The patch of target this nanobody covers is a mixed one. On one side is a helical face carrying arginine, glutamine and phenylalanine. On the other are neighbouring strands that offer both nonpolar side chains and exposed backbone, with a loop alongside. A binder here has to satisfy greasy, polar and charged neighbours within a small area.

The target is a BON domain-containing protein from bacteria. Every structure and binding outcome below is a computed estimate, and only experiments could confirm it.

Target sequence: MLREDFFIQSNVRRILVRSHIDYSELTFGTVRGVVYLQGRLKILGAYSHGASIEDEELGARTLRSLELKIRGIPGVVDIKFQLVNWKKEKGQWTPTEKKE

Starting nanobody sequence: QVQLVETGGGLVQAGGSLRLSCAASGRTFGIIGMAWFRQAPGTEREFVALIYGEGNTDYADSVKGRFVISRDNDKNMAYLQMNSLKSEDTAIYYCGALRSYTLNPRLVEKLVAYWGQGTQVTVSS

The two are predicted to dock like this:
Amino acid sequence: MLREDFFIQSNVRRILVRSHIDYSELTFGTVRGVVYLQGRLKILGAYSHGASIEDEELGARTLRSLELKIRGIPGVVDIKFQLVNWKKEKGQWTPTEKKE
Amino acid sequence: QVQLVETGGGLVQAGGSLRLSCAASGRTFGIIGMAWFRQAPGTEREFVALIYGEGNTDYADSVKGRFVISRDNDKNMAYLQMNSLKSEDTAIYYCGALRSYTLNPRLVEKLVAYWGQGTQVTVSS
């Protein structure tokens, strides 16, 4: 069980580094096959002035892609997002932070 | 609760070596990484080395090539082999345990959930 979580951690790391995101404020953990993704998820190089409709759509697609890839890792039971800048309601990802 | 106990500190001449050990006990399931920090008098605590359970490591530039971190996951032990010691390495060395993974070394200290009491390393000229 502990070794399975380390396998999951290695694969989550690989997925994150390949996802064109700014993971500088992102953390994750795995406990008994549940992956916790925490912090801020920002799209690498996409934002110069703050959120736009195009950036929101790209972020939402990125989050859905990450969810699918992580759930596909052997041994993953569930993924729980604890992001401060995104929320999922009724299956839809929307940003929670606005900068003026 | 998790307890961390550091051992292996002491006095050593410059150019010498020491091996620090950190033993974790208690509710250790969910500890996914172990790190070493150090603090000299009058300074802020600084990152030294980090190892995650899958084997990924990171080092401060000041110790890279001289220090080697390792881990025995089955025994909940972390080790810091310190070679080519310099007077600047004199500090209290602290072991820390992480429950979260980060790809950003600047976040490591903030993610430490449990700290040890520290062990003194003194490098004499």

Residues are numbered sequentially along each chain, not by an antibody numbering scheme.

In the starting model, the nanobody's third loop (CDR3) does much of the work. Its Y101 packs against target R13 and F28 and pairs backbone to backbone with F28. L103 sits among R13, L16, V17 and Y23, N104 hydrogen-bonds to the backbone of S24, L107 rests on E25, and L111 on T27. From the first two loops, I32 touches Q9 and E54 touches F6 and S10. In the framework, N73 meets F6 and D74 forms a salt bridge with R3.

Is the E54A, S100M mutant predicted to be worse at binding the target than the parent sequence? In the parent, E54 in CDR2 lies against F6 and S10, while S100 in CDR3 only grazes T27, F28 and Q38. Yes, it is predicted to be worse. The model finds no reliable placement for either new side chain, so the contacts don't explain the drop, and the pair can't be separated here.

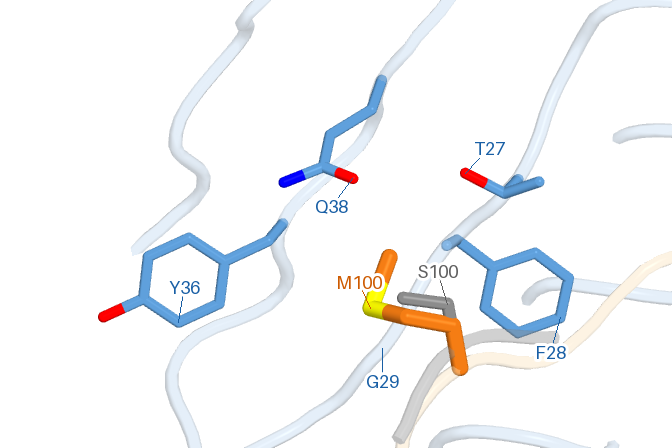
S100M beside target residues T27, F28, G29, Y36 and Q38, with the old side chain in gray, the new one in orange and the target's residues in blue. In every panel, a dashed line is a polar contact in that particular model; the text counts only contacts that most of the models share.

Does Y101W favour or disfavour predicted binding? Y101 packs on R13 and F28, and its backbone pairs with that of F28. The substitution disfavours binding, by a plain margin in the prediction. No dependable pose emerges for W101. Tryptophan is larger than tyrosine, so crowding is a plausible cause, though only an inference.

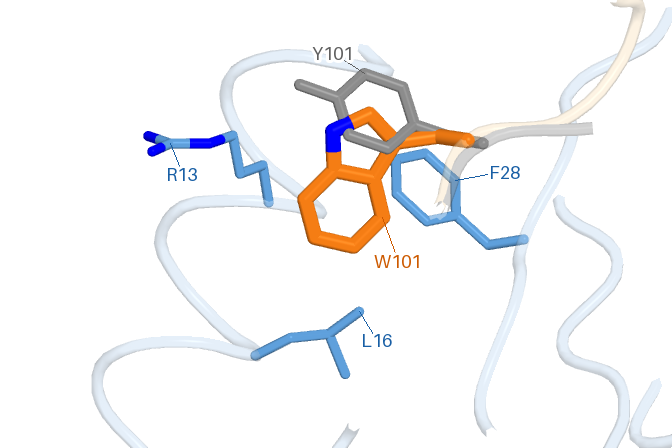
Y101W beside target residues R13, L16 and F28.

Does the Y52F, L107F mutant reduce predicted binding to the target? Y52 in CDR2 has no lasting contact with the target, and L107 in CDR3 packs on E25. Yes, predicted binding falls. Neither phenylalanine is placed with confidence, and with two substitutions made together, the loss can't yet be assigned to one of them.

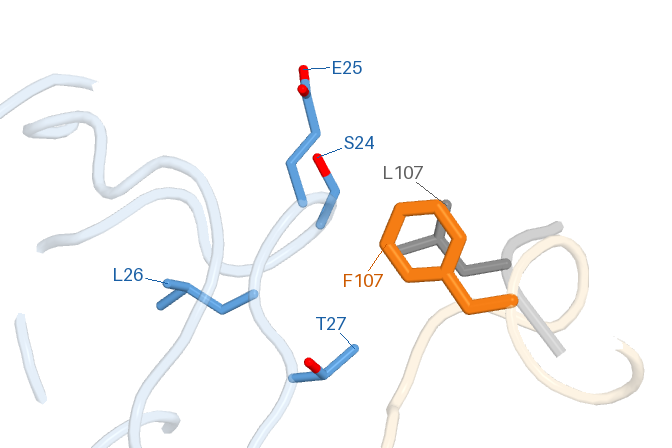
L107F beside target residues S24, E25, L26 and T27.

Would swapping the parent sequence for the L107F mutant improve our predicted hit? This is the same CDR3 change on its own, again replacing a leucine that rests on E25. No, it is a predicted setback. L107F is therefore enough to cause a loss by itself, while Y52F remains unjudged. The new ring has no trustworthy position; its extra bulk may be hard to fit beside E25.

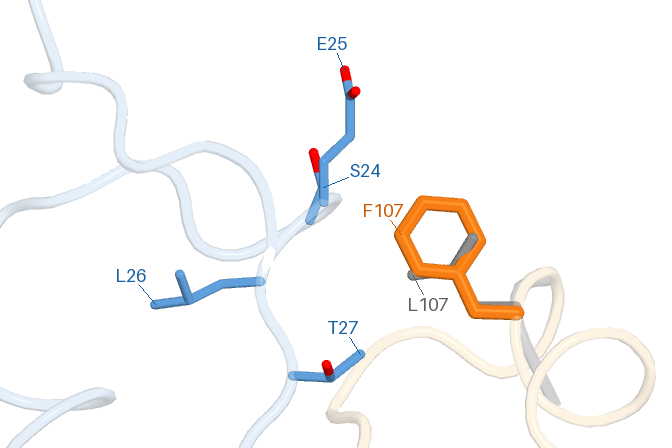
L107F, as a single substitution, beside target residues S24, E25, L26 and T27.

Does combining I32N with S100M hurt the binder's predicted binding? I32 in CDR1 packs on Q9, and S100 makes only marginal contact with T27, F28 and Q38. No, the pair helps, and N32 and M100 are carried forward into the parent sequence. N32 still packs on Q9, while M100 now lies firmly against T27, F28, G29 and Q38. Nearby, the binder's F29 gains contact with R32. Methionine's longer, nonpolar side chain probably makes better use of this strand surface than serine did, but the two substitutions aren't separated.

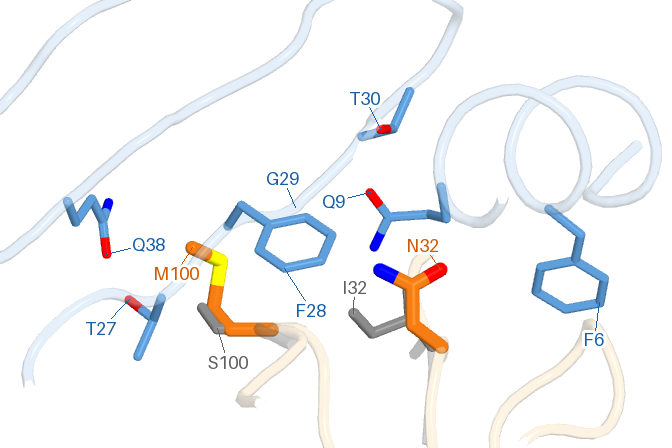
S100M and I32N beside target residues F6, Q9, T27, F28, G29, T30 and Q38.

Is the L103E mutant predicted to bind worse than the parent sequence? L103, in CDR3, packs on R13 and Y23. Yes, it is predicted to be worse, even though E103 forms a salt bridge with R13 and keeps its contact with Y23. Y101 also gains a hydrogen bond to R13, while N104 loses its packing on S24. A likely reading is that the new charge pair doesn't repay the loss of leucine's nonpolar surface.

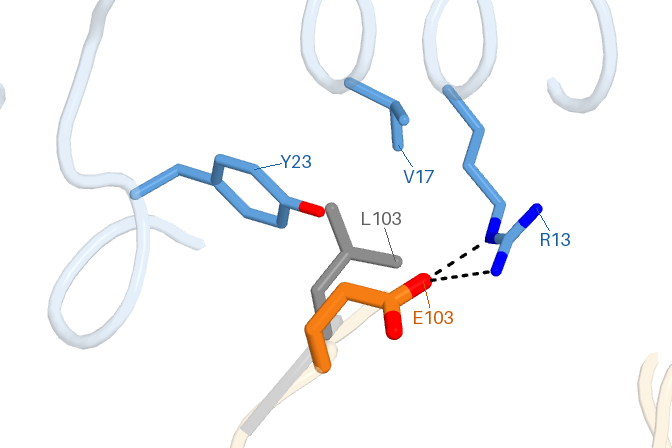
L103E beside target residues R13, V17 and Y23.

Do Y101M and N104Y together favour or disfavour predicted binding? Y101 packs on R13 and F28 and pairs with the F28 backbone; N104 packs on S24 and hydrogen-bonds to its backbone. They do neither: the prediction is about level, and the parent sequence stays. M101 keeps the F28 contacts but leaves R13, and Y104 keeps the packing on S24 but not the hydrogen bond. Elsewhere, N32 hydrogen-bonds to the backbone of T30, Y52 reaches R13 and M100 reaches Y36. The gains and losses may roughly cancel.

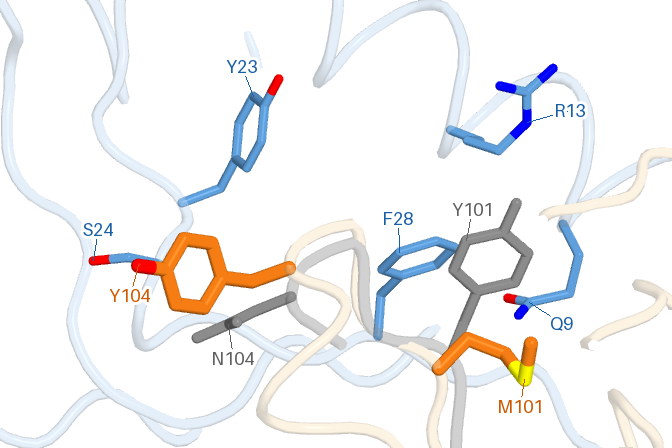
Y101M and N104Y beside target residues Q9, R13, Y23, S24 and F28.

Does the T28K, L103V, L107G mutant reduce predicted binding? T28 in CDR1 just brushes M1, L103 packs on R13 and Y23, and L107 lightly touches S24, E25 and T27. Yes, and by a large margin. None of the three new residues has a reliable pose. Two leucines have been cut down at once, so lost nonpolar surface may contribute, but no single substitution can be blamed.

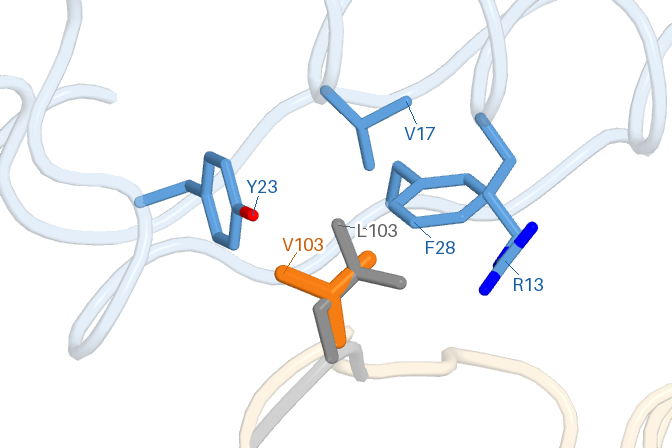
L103V beside target residues R13, V17, Y23 and F28.

Would swapping the parent sequence for the Y101H mutant improve our predicted hit? Y101 is still the tyrosine that packs on R13 and F28 and pairs with the F28 backbone. No, it is a lateral change, and the parent sequence stays. H101 keeps both F28 contacts, gives up R13, and gains packing and a hydrogen bond with Q9. N32 shifts its packing from Q9 to F6. Histidine is smaller but still polar and aromatic, so one set of contacts may simply stand in for another.

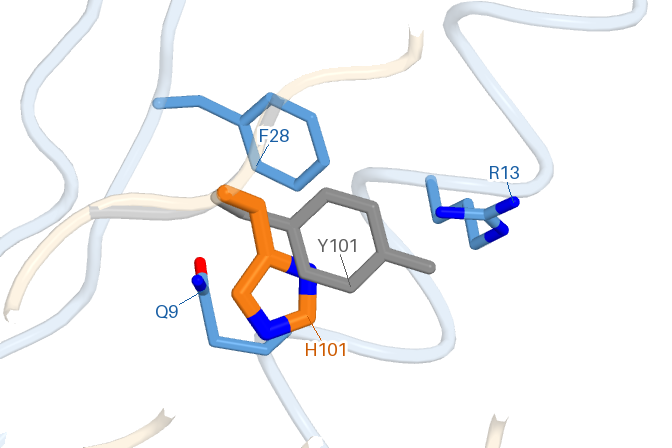
Y101H beside target residues Q9, R13 and F28.

Does the L103Y, L107I mutant hurt predicted binding? L103 packs on R13 and Y23, while L107 makes faint contact with S24, E25 and T27. No, binding is essentially unchanged, and the parent sequence stays. Y103 touches more of the target, packing on R13, L16, V17, Y23 and F28 and hydrogen-bonding to the backbone of R13. I107 retains only a slight touch on T27, and N104 loses both its packing on S24 and its hydrogen bond there. That loss may offset what tyrosine gains.

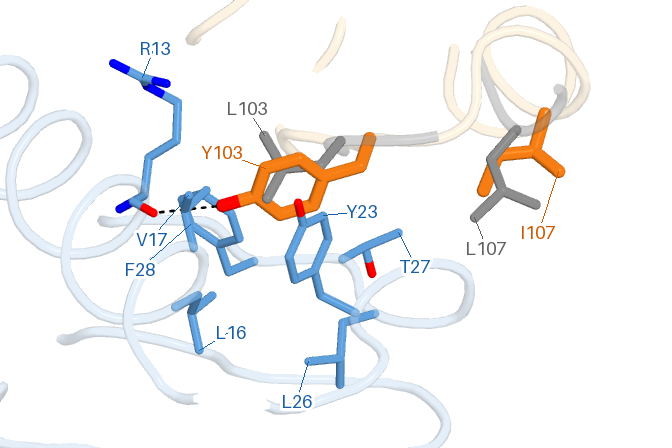
L103Y and L107I beside target residues R13, L16, V17, Y23, L26, T27 and F28.

Is the Y101W, L103Y, L111M mutant predicted to be worse than the parent sequence? Y101 holds R13 and F28, including the backbone pairing with F28; L103 packs on R13 and Y23; L111 packs on T27. Yes, it is predicted to be far worse. No new side chain is placed dependably. The extra bulk of W101 is a possible contributor, as it was when tested alone, but the size of this drop belongs to the whole set.

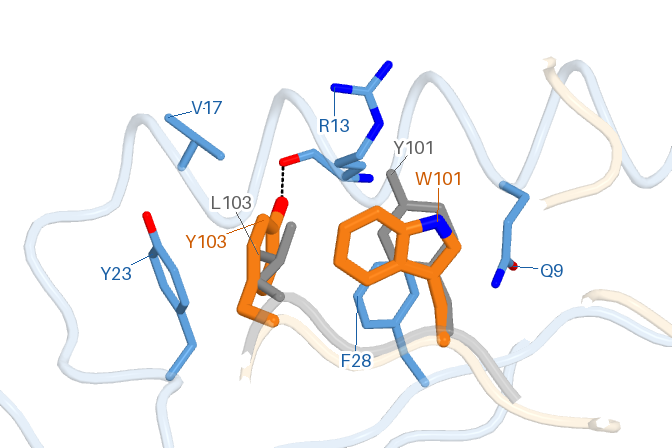
Y101W and L103Y beside target residues Q9, R13, V17, Y23 and F28.

Do M100E and L103R together favour or disfavour predicted binding? M100 packs on T27, F28, G29 and Q38, and L103 on R13 and Y23. They disfavour it strongly. Neither charged residue has a confident position. Both replace nonpolar side chains at nonpolar contacts, and R103 also brings positive charge near the target's own R13, which probably doesn't help. How the loss divides between them is unknown.

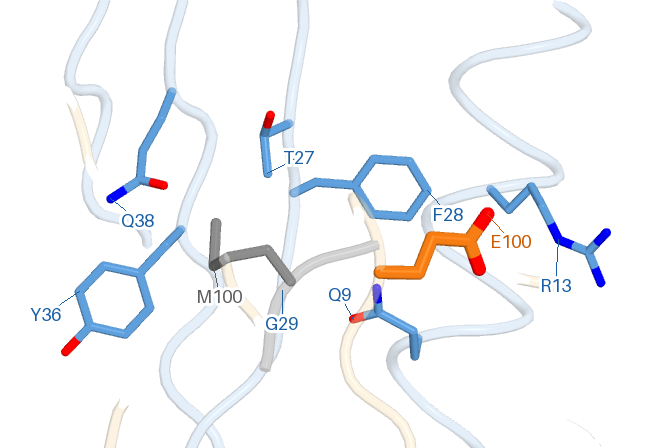
M100E beside target residues Q9, R13, T27, F28, G29, Y36 and Q38.

Does the E54F, Y101R mutant reduce predicted binding to the target? E54 now packs on S10, and Y101 on R13 and F28, with its backbone pairing to F28. Yes, the predicted reduction is large. Both new residues lack a settled pose. An arginine at 101 would put like charge near R13, a plausible penalty, but E54F was changed at the same time.

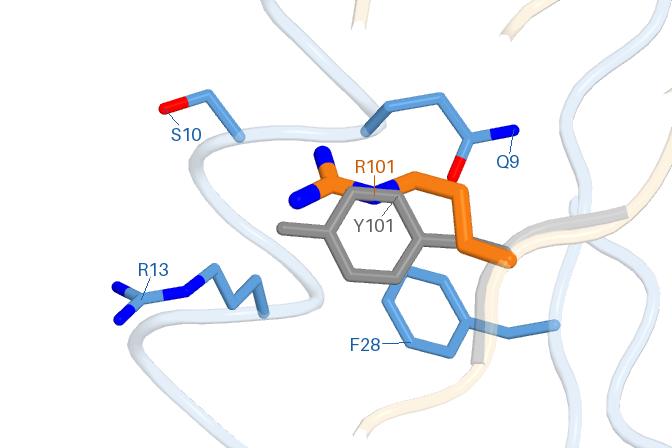
Y101R beside target residues Q9, S10, R13 and F28.

Would swapping the parent sequence for the G30S, Y52F, Y101V mutant improve our predicted hit? G30 in CDR1 and Y52 have no steady contact with the target, whereas Y101 packs on R13 and F28 and pairs with the F28 backbone. Yes, it is a large predicted improvement, and S30, F52 and V101 join the parent sequence. V101 keeps its packing and backbone pairing with F28 but leaves R13. S30 and F52 add light touches to V31 and F28, the backbones of T28 and I31 pair with M1, and N32 moves from Q9 to G29. The more compact valine may fit better against F28, although the three substitutions share the credit.

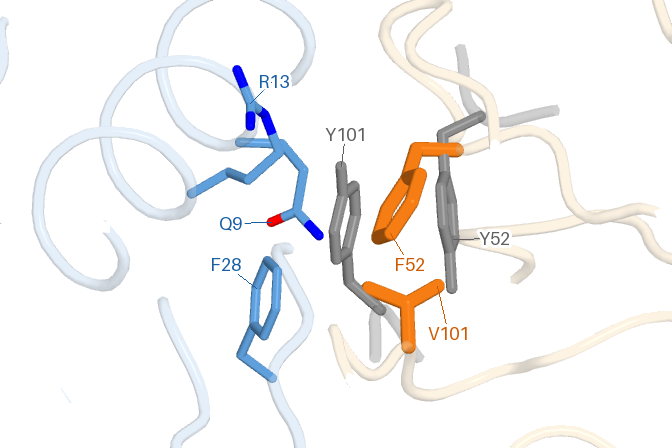
Y101V and Y52F beside target residues Q9, R13 and F28.

Does V101G hurt the binder's predicted binding? V101 packs on F28 and pairs with its backbone. Yes, it hurts badly. G101 keeps the backbone pairing but has no side chain to pack on F28, the likeliest reason for the loss. The surroundings shift too: F29 lets go of V31 and R32, and I31 loses its bond to M1, despite new contacts from N32 to Q9 and from F52 and T102 to R13.

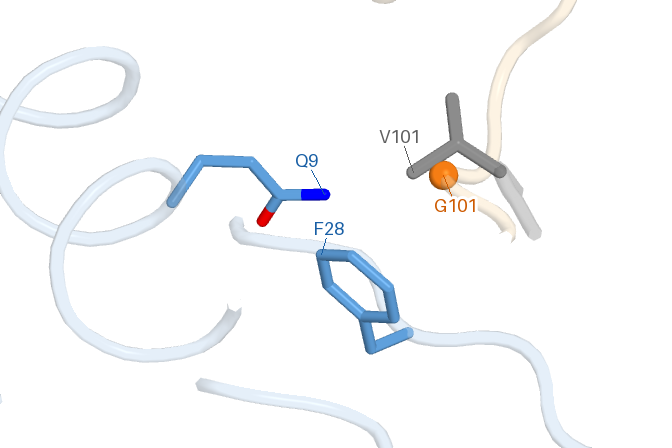
V101G beside target residues Q9 and F28.

Is the N32I, G53N, V101Y mutant predicted to be worse than the parent sequence? N32 packs on G29 and hydrogen-bonds to the backbone of T30, G53 in CDR2 skims M1 and F6, and V101 packs on F28 and pairs with its backbone. Yes, it is predicted to be far worse, with no reliable placement for any of the three. Isoleucine's side chain can't hydrogen-bond as asparagine's does, which may matter, but the trio can't be untangled.

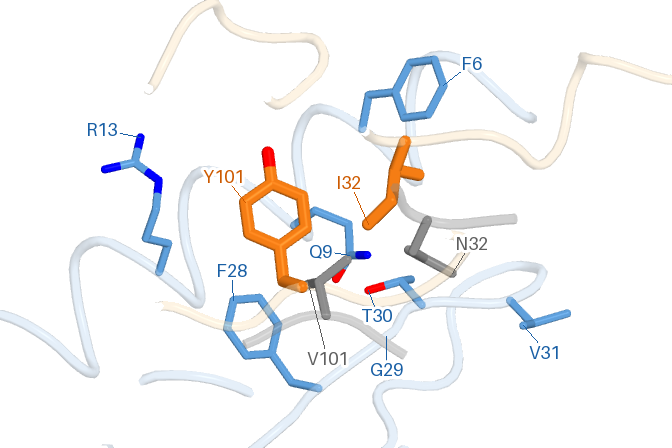
V101Y and N32I beside target residues F6, Q9, R13, F28, G29, T30 and V31.

Do F29D, M100F and V101F together favour or disfavour predicted binding? F29 packs on L2, V31 and R32; M100 on T27, F28, G29, Y36 and Q38; V101 on F28, with its backbone pairing. They disfavour it strongly. D29 forms a salt bridge with R32 but loses its nonpolar contacts. F100 keeps all its neighbours except T27, and F101 keeps both F28 contacts. N32 also leaves G29, and E54 leaves Q9. Aspartate can't replace phenylalanine's nonpolar surface, a possible factor, but the contacts alone don't account for so large a drop.

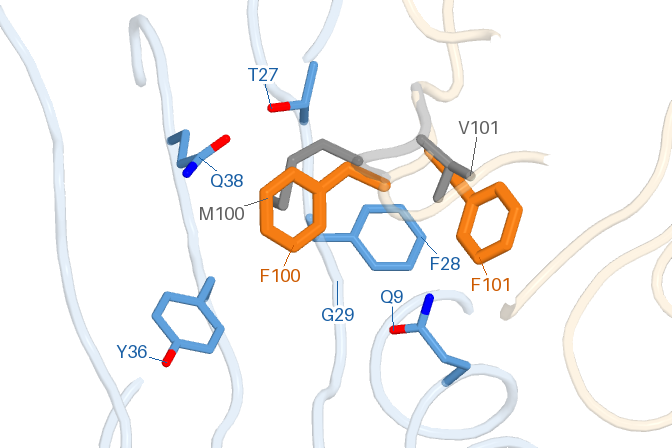
M100F and V101F beside target residues Q9, T27, F28, G29, Y36 and Q38.

Does the I31V, N32E, L103Y mutant reduce predicted binding? I31 pairs through its backbone with M1, N32 packs on G29 and hydrogen-bonds to the T30 backbone, and L103 packs on R13, Y23 and F28. Yes, by a large margin. None of the replacements is modelled with confidence, so the contacts offer no explanation, and no single substitution can be held responsible.

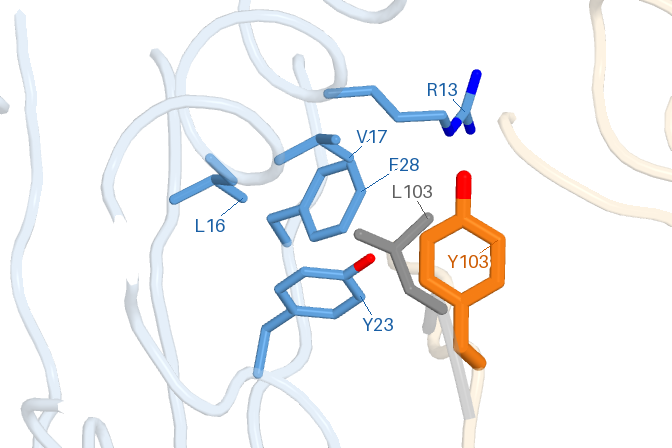
L103Y beside target residues R13, L16, V17, Y23 and F28.

Would swapping the parent sequence for the E54A mutant improve our predicted hit? E54 packs on F6, Q9 and S10. Yes, it is a plain predicted improvement, and A54 is carried forward. A54 stays on F6 and S10, and its backbone hydrogen-bonds to Q9. N32 adds a backbone bond to Q9, and F52 now packs on Q9 and R13. In exchange, T28 and I31 lose their backbone bonds to M1, and F29 leaves L2. Removing a charge beside nonpolar F6 may help. The same substitution was part of a losing pair in the starting sequence, so its value may depend on what surrounds it.

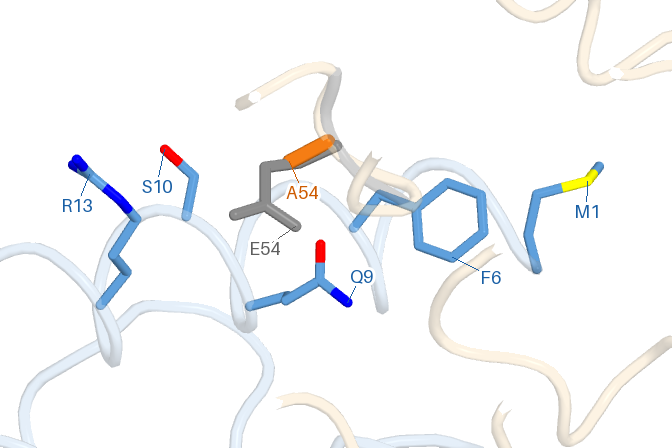
E54A beside target residues M1, F6, Q9, S10 and R13.

That was the last mutant, and its sequence is the overall best. It is predicted to bind far better than the starting nanobody, and it carries G30S, I32N, Y52F, E54A, S100M and Y101V.

Final nanobody sequence: QVQLVETGGGLVQAGGSLRLSCAASGRTFSINGMAWFRQAPGTEREFVALIFGAGNTDYADSVKGRFVISRDNDKNMAYLQMNSLKSEDTAIYYCGALRMVTLNPRLVEKLVAYWGQGTQVTVSS

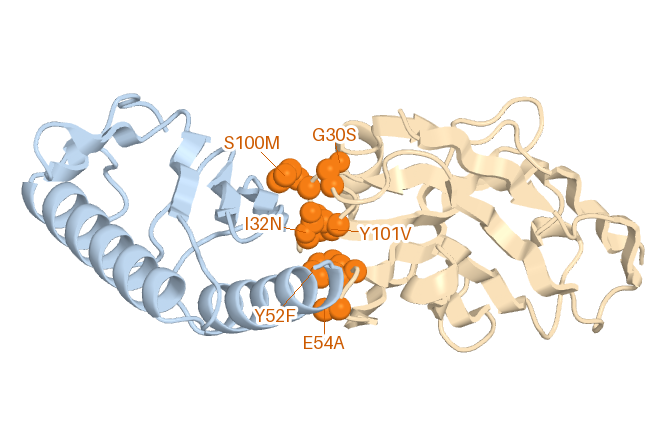
The whole final complex, with the target in pale blue, the binder in pale orange and the side chains that differ from the start shown as orange spheres.

What does this target want from a binder? The predictions favor a CDR3 that lays modest nonpolar side chains along the strands. Position 101 needs a side chain, since glycine alone costs a great deal, but a compact one: valine arrived with the largest gain, and tryptophan loses on its own. Position 100 seems to suit a long, nonpolar methionine against F28, G29, Y36 and Q38, though it was never tested alone. Leucine is the safest choice at 103, beside R13 and Y23; glutamate loses there despite its salt bridge, while tyrosine broke even in one combination and failed in two. Leucine also looks best at 107, where phenylalanine loses by itself.

Around the helix, the favored side chains are small or polar. Asparagine at 32 can hydrogen-bond with Q9 and the T30 backbone, and the mutants that replaced it with isoleucine or glutamate did poorly, though always alongside other changes. Alanine at 54 fits beside F6 and S10 in the final setting, and phenylalanine at 52 packs on Q9, R13 and F28. F29 is probably worth keeping against V31 and R32.

The main things to avoid are charges in place of nonpolar contacts, oversized rings at 101 and 107, and the assumption that a new salt bridge or a longer list of contacts means stronger predicted binding.